Scientist: The target is an Hpt domain-containing protein from Planctomycetota: MIRLKNMDSVQPIYSQLACDPEIADIVDMFVSEIPGRVEKMLRQLNEKNWDELQRTAHQLKGSAGSYGFEPLSPSAHRVEQAIRNGEPEETIRQCVVELIDLCGQVRCGRPE
The starting binder is a nanobody: EVQLVESGGGLVQAGGSLRLSCVASGITLINKYMAWYRQPPGNERDWVATIINSWSLYADSVKGRFTVSRDNAKNTLYLQMNSLEPEDTATYYCWDVTNDIWGQGTLVTVSS

Here is the predicted structure of the unmutated complex.
């Protein structure tokens, strides 16, 4: 467990669609799947499997937007672009780490 | 020069516990995005756990038994391993995900 306060004042990310009772269960399911998506991206990064990493980032970009977690979409897009543009491995890694950090801020429910 | 040095491995009986340490030197921010991997004899490296800013994530095979943590004052990452099983036998590595730096590994052998 991380016990240090995030130095940049981490702010939770909630769905813009959380008020809609018809999609609340789907939003909860998306949030519950985040740990698996993070593990997948870390494995792909470690294996230097750029094609699969690009695909995973693409899928996360679309689903995050669809379920109202828009702040993730630009970060996922940057991972896609870094790979597509042939950026240095270090740049791709930094983009993935940034996306994973945002994934850790995702929460169910609504801000109070 | 950036280095990661693992320690704490050894021979332990099934059901026992070990705490691994990964001491970082040469960088001041290693504590943000770190992971533990393990390589069973004759096999590929498998993901074990990741610690990032506000949360930790575990492989299903170790969830509930292993805990990752860090001590920023000592620039050290820990892996507490409880209820060890023979299939946990492996060389354990820490990985600085951001800088793509691996430690040399520490061998854990779990005997029945």
């Amino acid at each position: 467990m991380i016990r240090l306060k995030n130095m940049d004042s981490v702010q939770p990310i909630y769905s813009q669609l959380a008020c809609d009772p018809e999609i609340a269960d789907i939003v909860d399911m998306f949030v519950s799947e985040i740990p698996g998506r993070v593990e997948k991206m870390l494995r792909q990064l470690n294996e230097k499997n750029w094609d699969e990493l690009q695909r995973t980032a693409h899928q996360l970009k679309g689903s995050a937007g669809s379920y109202g977690f828009e702040p993730l979409s630009p970060s996922a897009h940057r991972v896609e672009q870094a790979i597509r543009n042939g950026e240095p491995e270090e740049t791709i890694r930094q983009c993935v780490v940034e996306l994973i950090d945002l994934c850790g801020q995702v929460r169910c429910g609504r801000p109070e | 020069e950036v280095q990661l040095v693992e320690s704490g491995g050894g021979l332990v009986q099934a059901g026992g516990s070990l705490r691994l340490s990964c001491v970082a030197s040469g960088i001041t921010l290693i504590n943000k995005y770190m992971a533990w991997y393990r390589q069973p004899p004759g096999n590929e490296r498998d993901w074990v756990a990741t610690i990032i800013n506000s949360w930790s994530l575990y492989a299903d095979s170790v969830k509930g038994r292993f805990t990752v943590s860090r001590d920023n004052a000592k620039n050290t990452l820990y892996l507490q391993m409880n209820s060890l099983e023979p299939e946990d036998t492996a060389t354990y590595y820490c990985w600085d995900v951001t800088n793509d730096i691996w430690g040399q590994g520490t061998l854990v052998t779990v005997s029945s």
Where do they meet?

Colleague: On a mostly helical face of the target. Numbering runs sequentially along each chain, not by an antibody scheme. The binder's Y33, in CDR1, rests against target V97 and D101, and framework W47 meets target E39. CDR2 covers target P35, V38, L42, I100, D101 and G104, while CDR3 reaches target L42, L45, N46, K48 and R93. All structures and binding effects here are computed, not measured. Each variant is built on the best design so far, the template, and compared with it.

Scientist: Is binding better after S56→L, or not?

Colleague: It's predicted to be worse. The binder's S56, in CDR2, has no stable contact with the target, and the leucine variant has no reliable docking position. The contacts don't explain the loss.

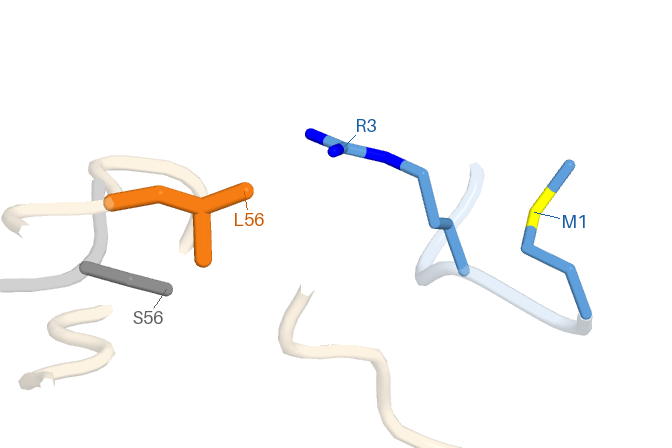
S56→L near target M1 and R3, with the old side chain gray, the new one orange and target residues blue. Dashes in these pictures mark polar contacts in a single prediction; only those that persist from model to model count as bonds in the text.

Scientist: What's the likely effect of D100→E?

Colleague: A predicted loss in binding. The binder's D100, in CDR3, forms salt bridges with target K48 and R93, close to the negative target E89. With glutamate, the binder can't be placed with confidence. The charge is the same, so the extra length may fit poorly among those mixed charges.

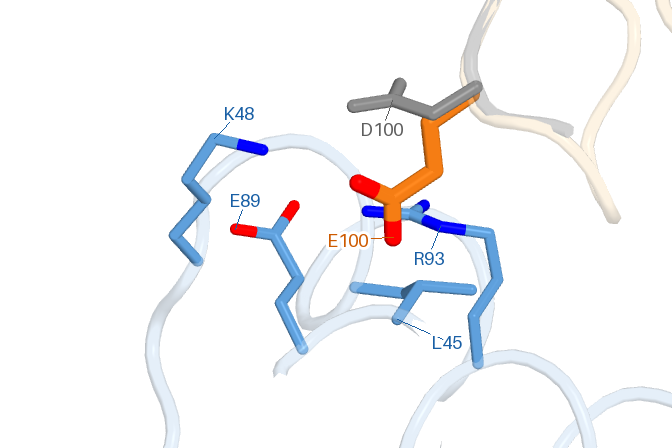
D100→E laid onto the template's pose, with target L45, K48, E89 and R93.

Scientist: Would I52→K help or hurt the interaction with the target?

Colleague: Hurt, the prediction says. The binder's I52, in CDR2, lies against target I100, and lysine leaves the binding mode uncertain. A long, charged side chain is probably hard to accommodate beside that hydrophobic residue.

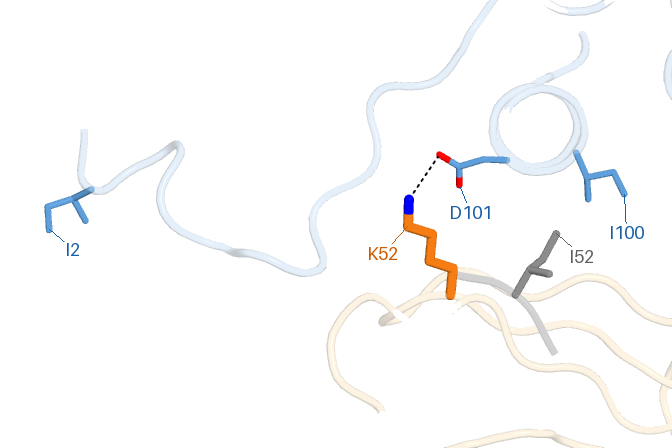
I52→K beside target I2, I100 and D101.

Scientist: Does N53→Y improve binding, or not?

Colleague: No, modelled binding is worse. The binder's N53, in CDR2, hydrogen-bonds to target D101, whereas the tyrosine variant finds no convincing fit. Either losing the amide or adding a bulky ring could be responsible.

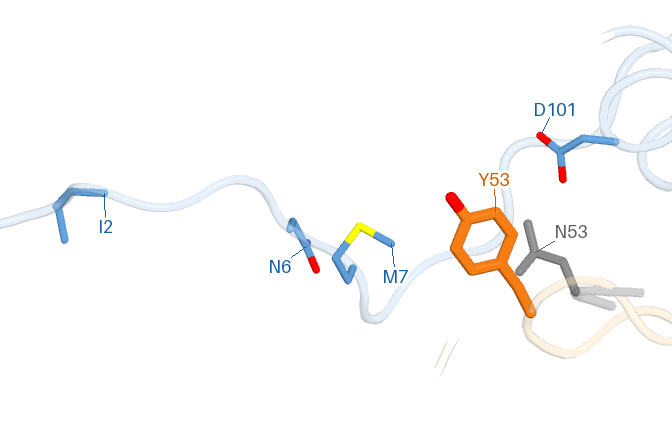
N53→Y with target I2, N6, M7 and D101.

Scientist: What should I expect from D100→Q?

Colleague: Weaker predicted binding. Neutral glutamine can't form the aspartate's salt bridges to target K48 and R93, and the variant's placement is uncertain. Since glutamate also loses, this position seems to prefer a short side chain, probably an acidic one.

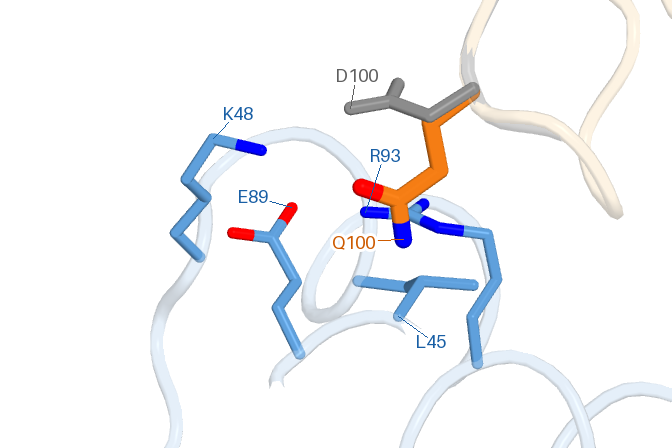
D100→Q overlaid on the template's pose, among target L45, K48, E89 and R93.

Scientist: Would I51→L help or hurt?

Colleague: Neither, really, in the prediction. Both isoleucine and leucine lack a lasting target contact at this CDR2 position, which may be why the change in shape matters little. The template keeps I51.

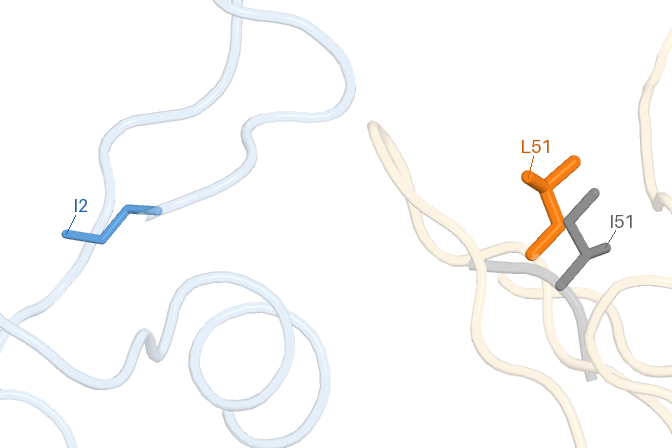
I51→L shown with target I2.

Scientist: Is binding better after T98→Y?

Colleague: Not better; it's predicted to be about the same. The binder's T98, in CDR3, only grazes target R93 and V97. Tyrosine reaches farther, hydrogen-bonding to target E90 and Q94 and leaning on the latter. Those bonds may merely replace bonds to water. T98 stays.

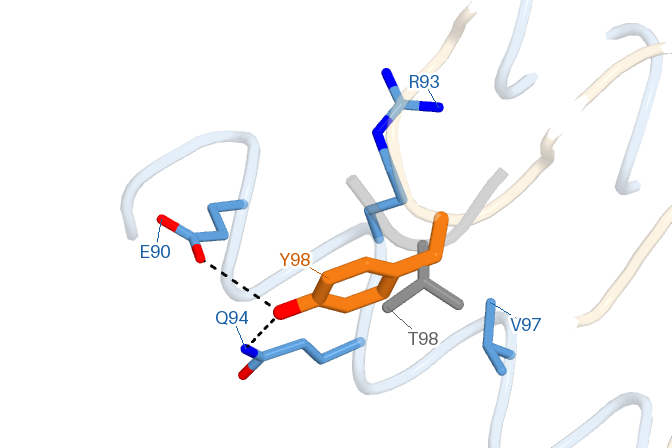
T98→Y with target E90, R93, Q94 and V97.

Scientist: What's the likely effect of S54→I?

Colleague: No real change in computed binding. The binder's S54, in CDR2, has no regular partner, while isoleucine meets target V10. However, binder N53 loses its hydrogen bond to target D101, and binder D100 its salt bridge to target K48. The gain and losses may cancel, and the replacement isn't kept.

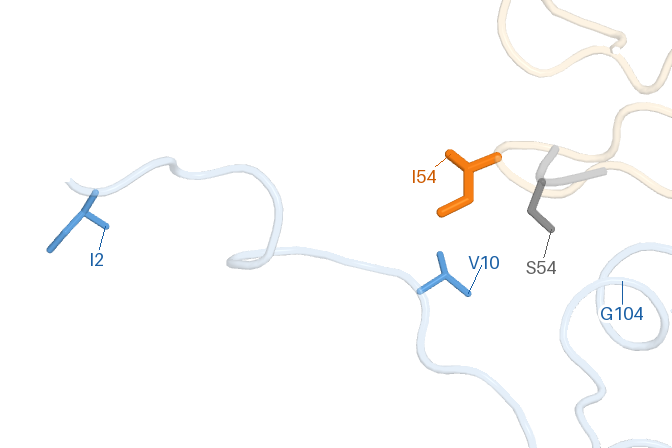
S54→I near target I2, V10 and G104.

Scientist: Does N53→F help or hurt the interaction?

Colleague: It's predicted to hurt. Phenylalanine's side chain can't hydrogen-bond to target D101, and no dependable complex emerges. Yet S54→I loses that bond with no net cost, so ring bulk may be the problem that phenylalanine and tyrosine share.

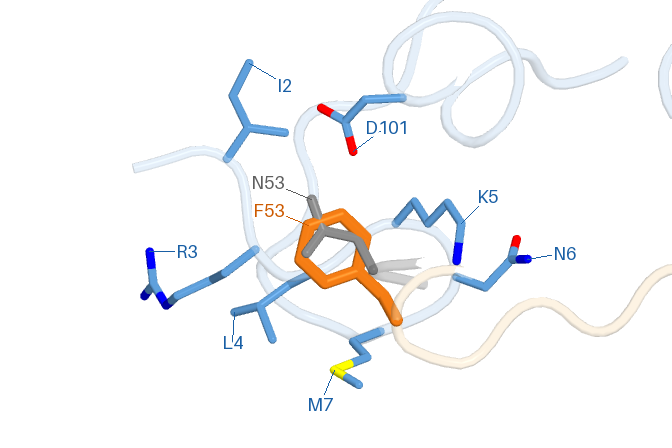
N53→F with target D101 and the stretch from I2 to M7.

Scientist: Is binding better with S54→H, or not?

Colleague: It's essentially unchanged in the prediction. The binder shifts on the target, but histidine, like serine, holds no persistent contact. The starting design remains the template.

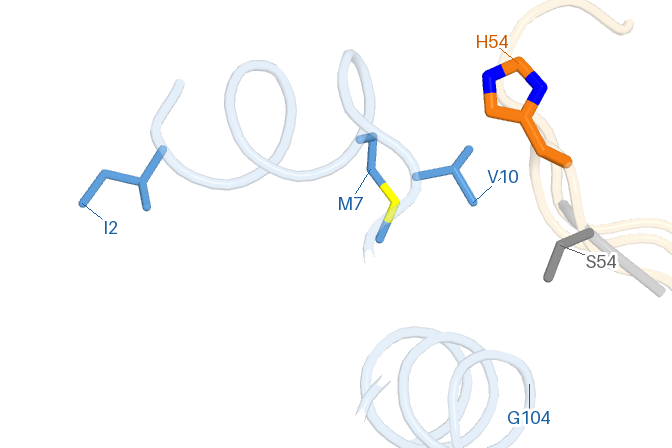
S54→H near target I2, M7, V10 and G104.

Scientist: What is W55→G likely to do?

Colleague: Give a gain in predicted binding, so this becomes the template. The binder's W55, in CDR2, sits against target G104; glycine gives up that contact, and the binder repositions. Binder N53 trades its side-chain hydrogen bond to target D101 for one from its backbone. Binder S54 now bonds to D101 through its own backbone, and also bonds to that residue's backbone. Removing the large ring and adding flexibility plausibly lets the loop settle against the helix.

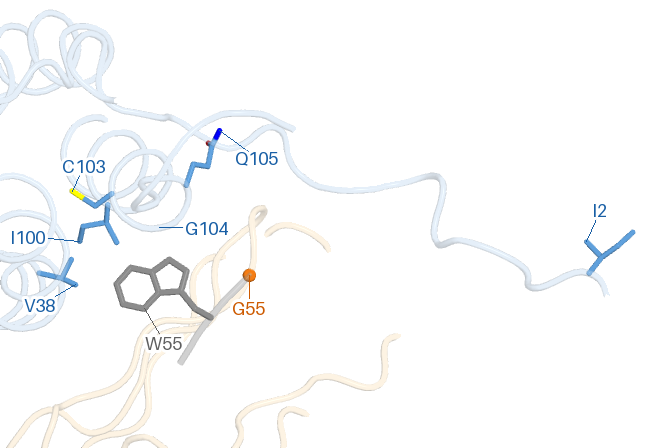
W55→G among target V38, I100, C103, G104 and Q105.

Scientist: Would I52→G help or hurt?

Colleague: Help, and by a large predicted margin. In this template, binder I52 presses against target I100 and D101, whereas glycine just brushes D101. Binder Y33 now reaches target I100, and binder S54 nestles against target D101, although contacts of binder W47 with target L42 and binder V97 with target V97 disappear. With lysine unfavorable earlier, the inference is that a large side chain here obstructs its neighbors. The template now carries both glycines.

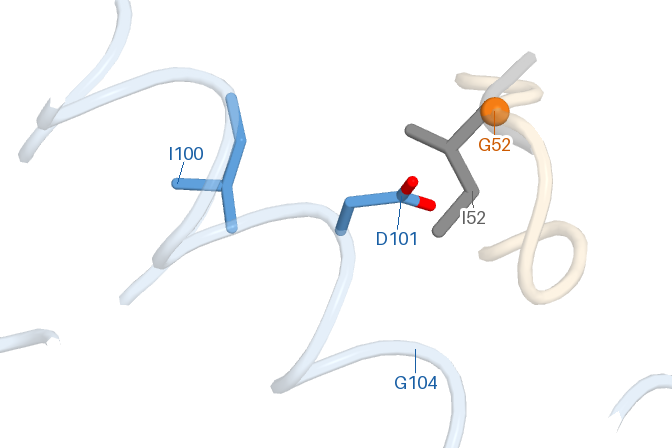
I52→G beside target I100, D101 and G104.

Scientist: On this template, is binding better after S54→H?

Colleague: No, it's expected to stay about level. Binder S54 now touches and hydrogen-bonds to target D101 and Q105. Histidine preserves the packing and the backbone bond to D101 but drops the side-chain bonds, suggesting that those are dispensable. Serine stays.

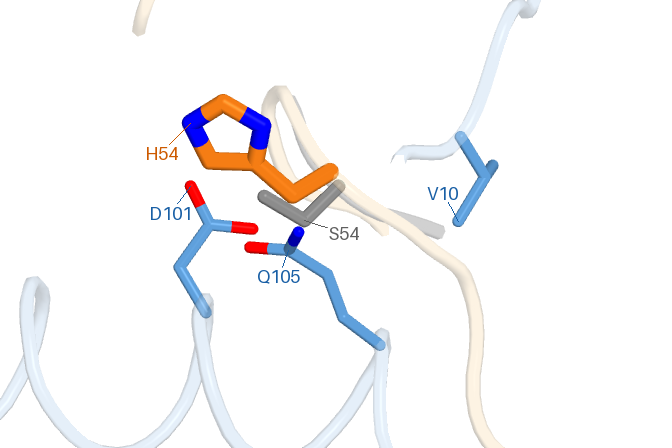
S54→H with target V10, D101 and Q105.

Scientist: What's the likely effect of L57→F?

Colleague: Little change in predicted binding. The binder's L57, in CDR2, contacts target V38. Phenylalanine spreads farther, onto target I34, P35, C103 and G104 as well. Meanwhile, binder S54 gains contact with target G104 but loses a hydrogen bond to target D101. This largely nonpolar patch seems to accept a ring without rewarding it, and the template keeps leucine.

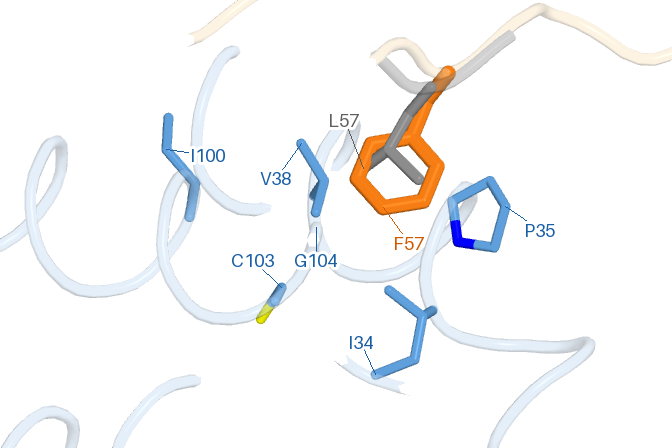
L57→F among target I34, P35, V38, C103 and G104.

Scientist: Would Y33→L help or hurt the interaction?

Colleague: Neither, as modelled. The binder's Y33 covers target V97, I100 and D101. Leucine retains the contacts with V97 and I100, and binder L57 picks up target I34 and C103. Covering the hydrophobic residues may matter more than having an aromatic ring. Y33 remains.

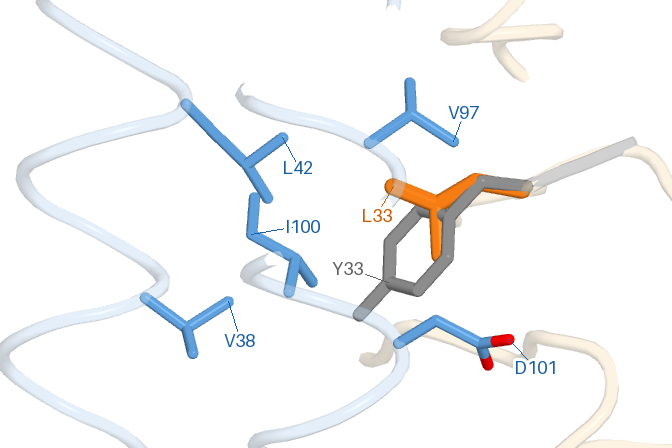
Y33→L with target V38, L42, V97, I100 and D101.

Scientist: Is binding any better after T98→N?

Colleague: Not better; the prediction hardly moves. Binder T98 skims target R93, Q94 and V97, while asparagine sits more firmly on target V97. Binder L57 gains contact with target P35, and binder V97 with target V97. The added contacts bring no clear benefit, so the template stands.

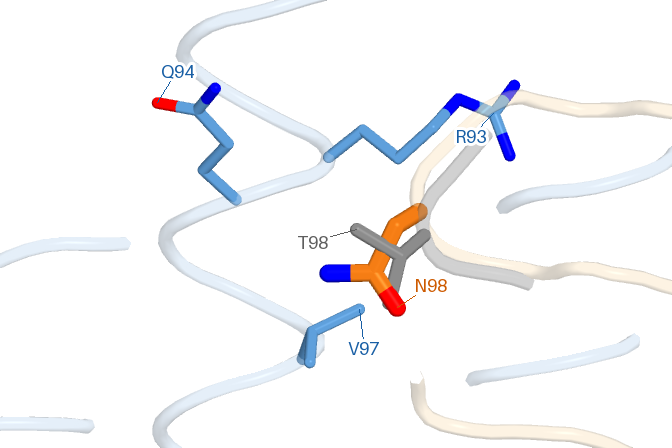
T98→N beside target R93, Q94 and V97.

Scientist: What would N53→V likely do?

Colleague: Leave computed binding much as it is. In this template, binder N53 bonds to target D101 through its backbone, and valine does the same. That probably explains why the amide isn't needed. The template keeps asparagine.

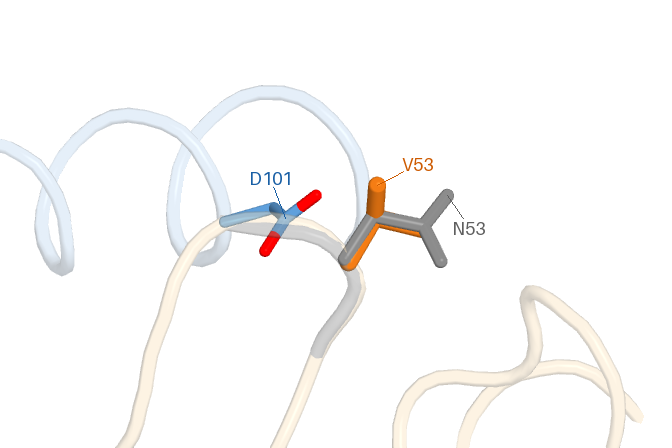
N53→V next to target D101.

Scientist: Which design comes out best overall?

Colleague: The one carrying W55→G and I52→G. It is predicted to bind far better than the start, with a confidently modelled interface: EVQLVESGGGLVQAGGSLRLSCVASGITLINKYMAWYRQPPGNERDWVATIGNSGSLYADSVKGRFTVSRDNAKNTLYLQMNSLEPEDTATYYCWDVTNDIWGQGTLVTVSS

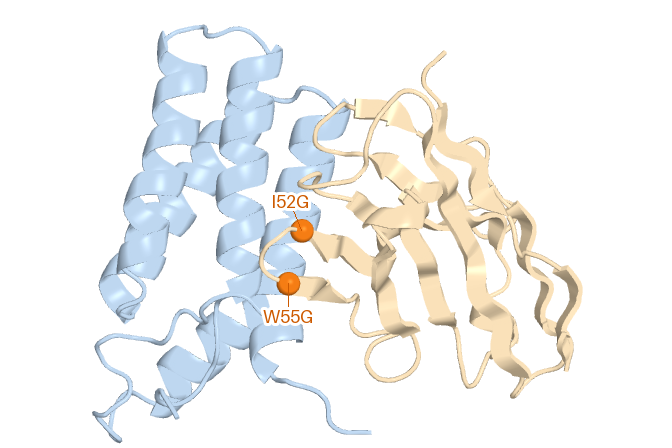
The whole final complex, with the target pale blue, the binder pale orange and the positions changed from the start as orange spheres.

Scientist: So what does this target want from a binder?

Colleague: The predictions favor a CDR2 whose backbone can reach target D101. That means glycine at binder positions 52 and 55, though the benefit of G52 is seen only with G55 present. Binder positions 53 and 54 then supply backbone hydrogen bonds, and tolerate valine and histidine respectively.

Around that loop, the predictions favor hydrophobic cover: tyrosine or leucine at binder position 33 over target V97 and I100, and leucine or phenylalanine at 57 over target V38. Binder W47 meets target P35 and E39, and binder W95 and V97 meet target L42, though no variant tests those positions. In CDR3, aspartate is preferred at binder position 100, paired with target R93.

They argue against glutamate or glutamine there, lysine at 52, aromatic rings at 53 and leucine at 56, at least in the starting design. Extra side-chain contacts at 54, 57 or 98 bring no clear predicted gain; the gains come from removing bulk from CDR2.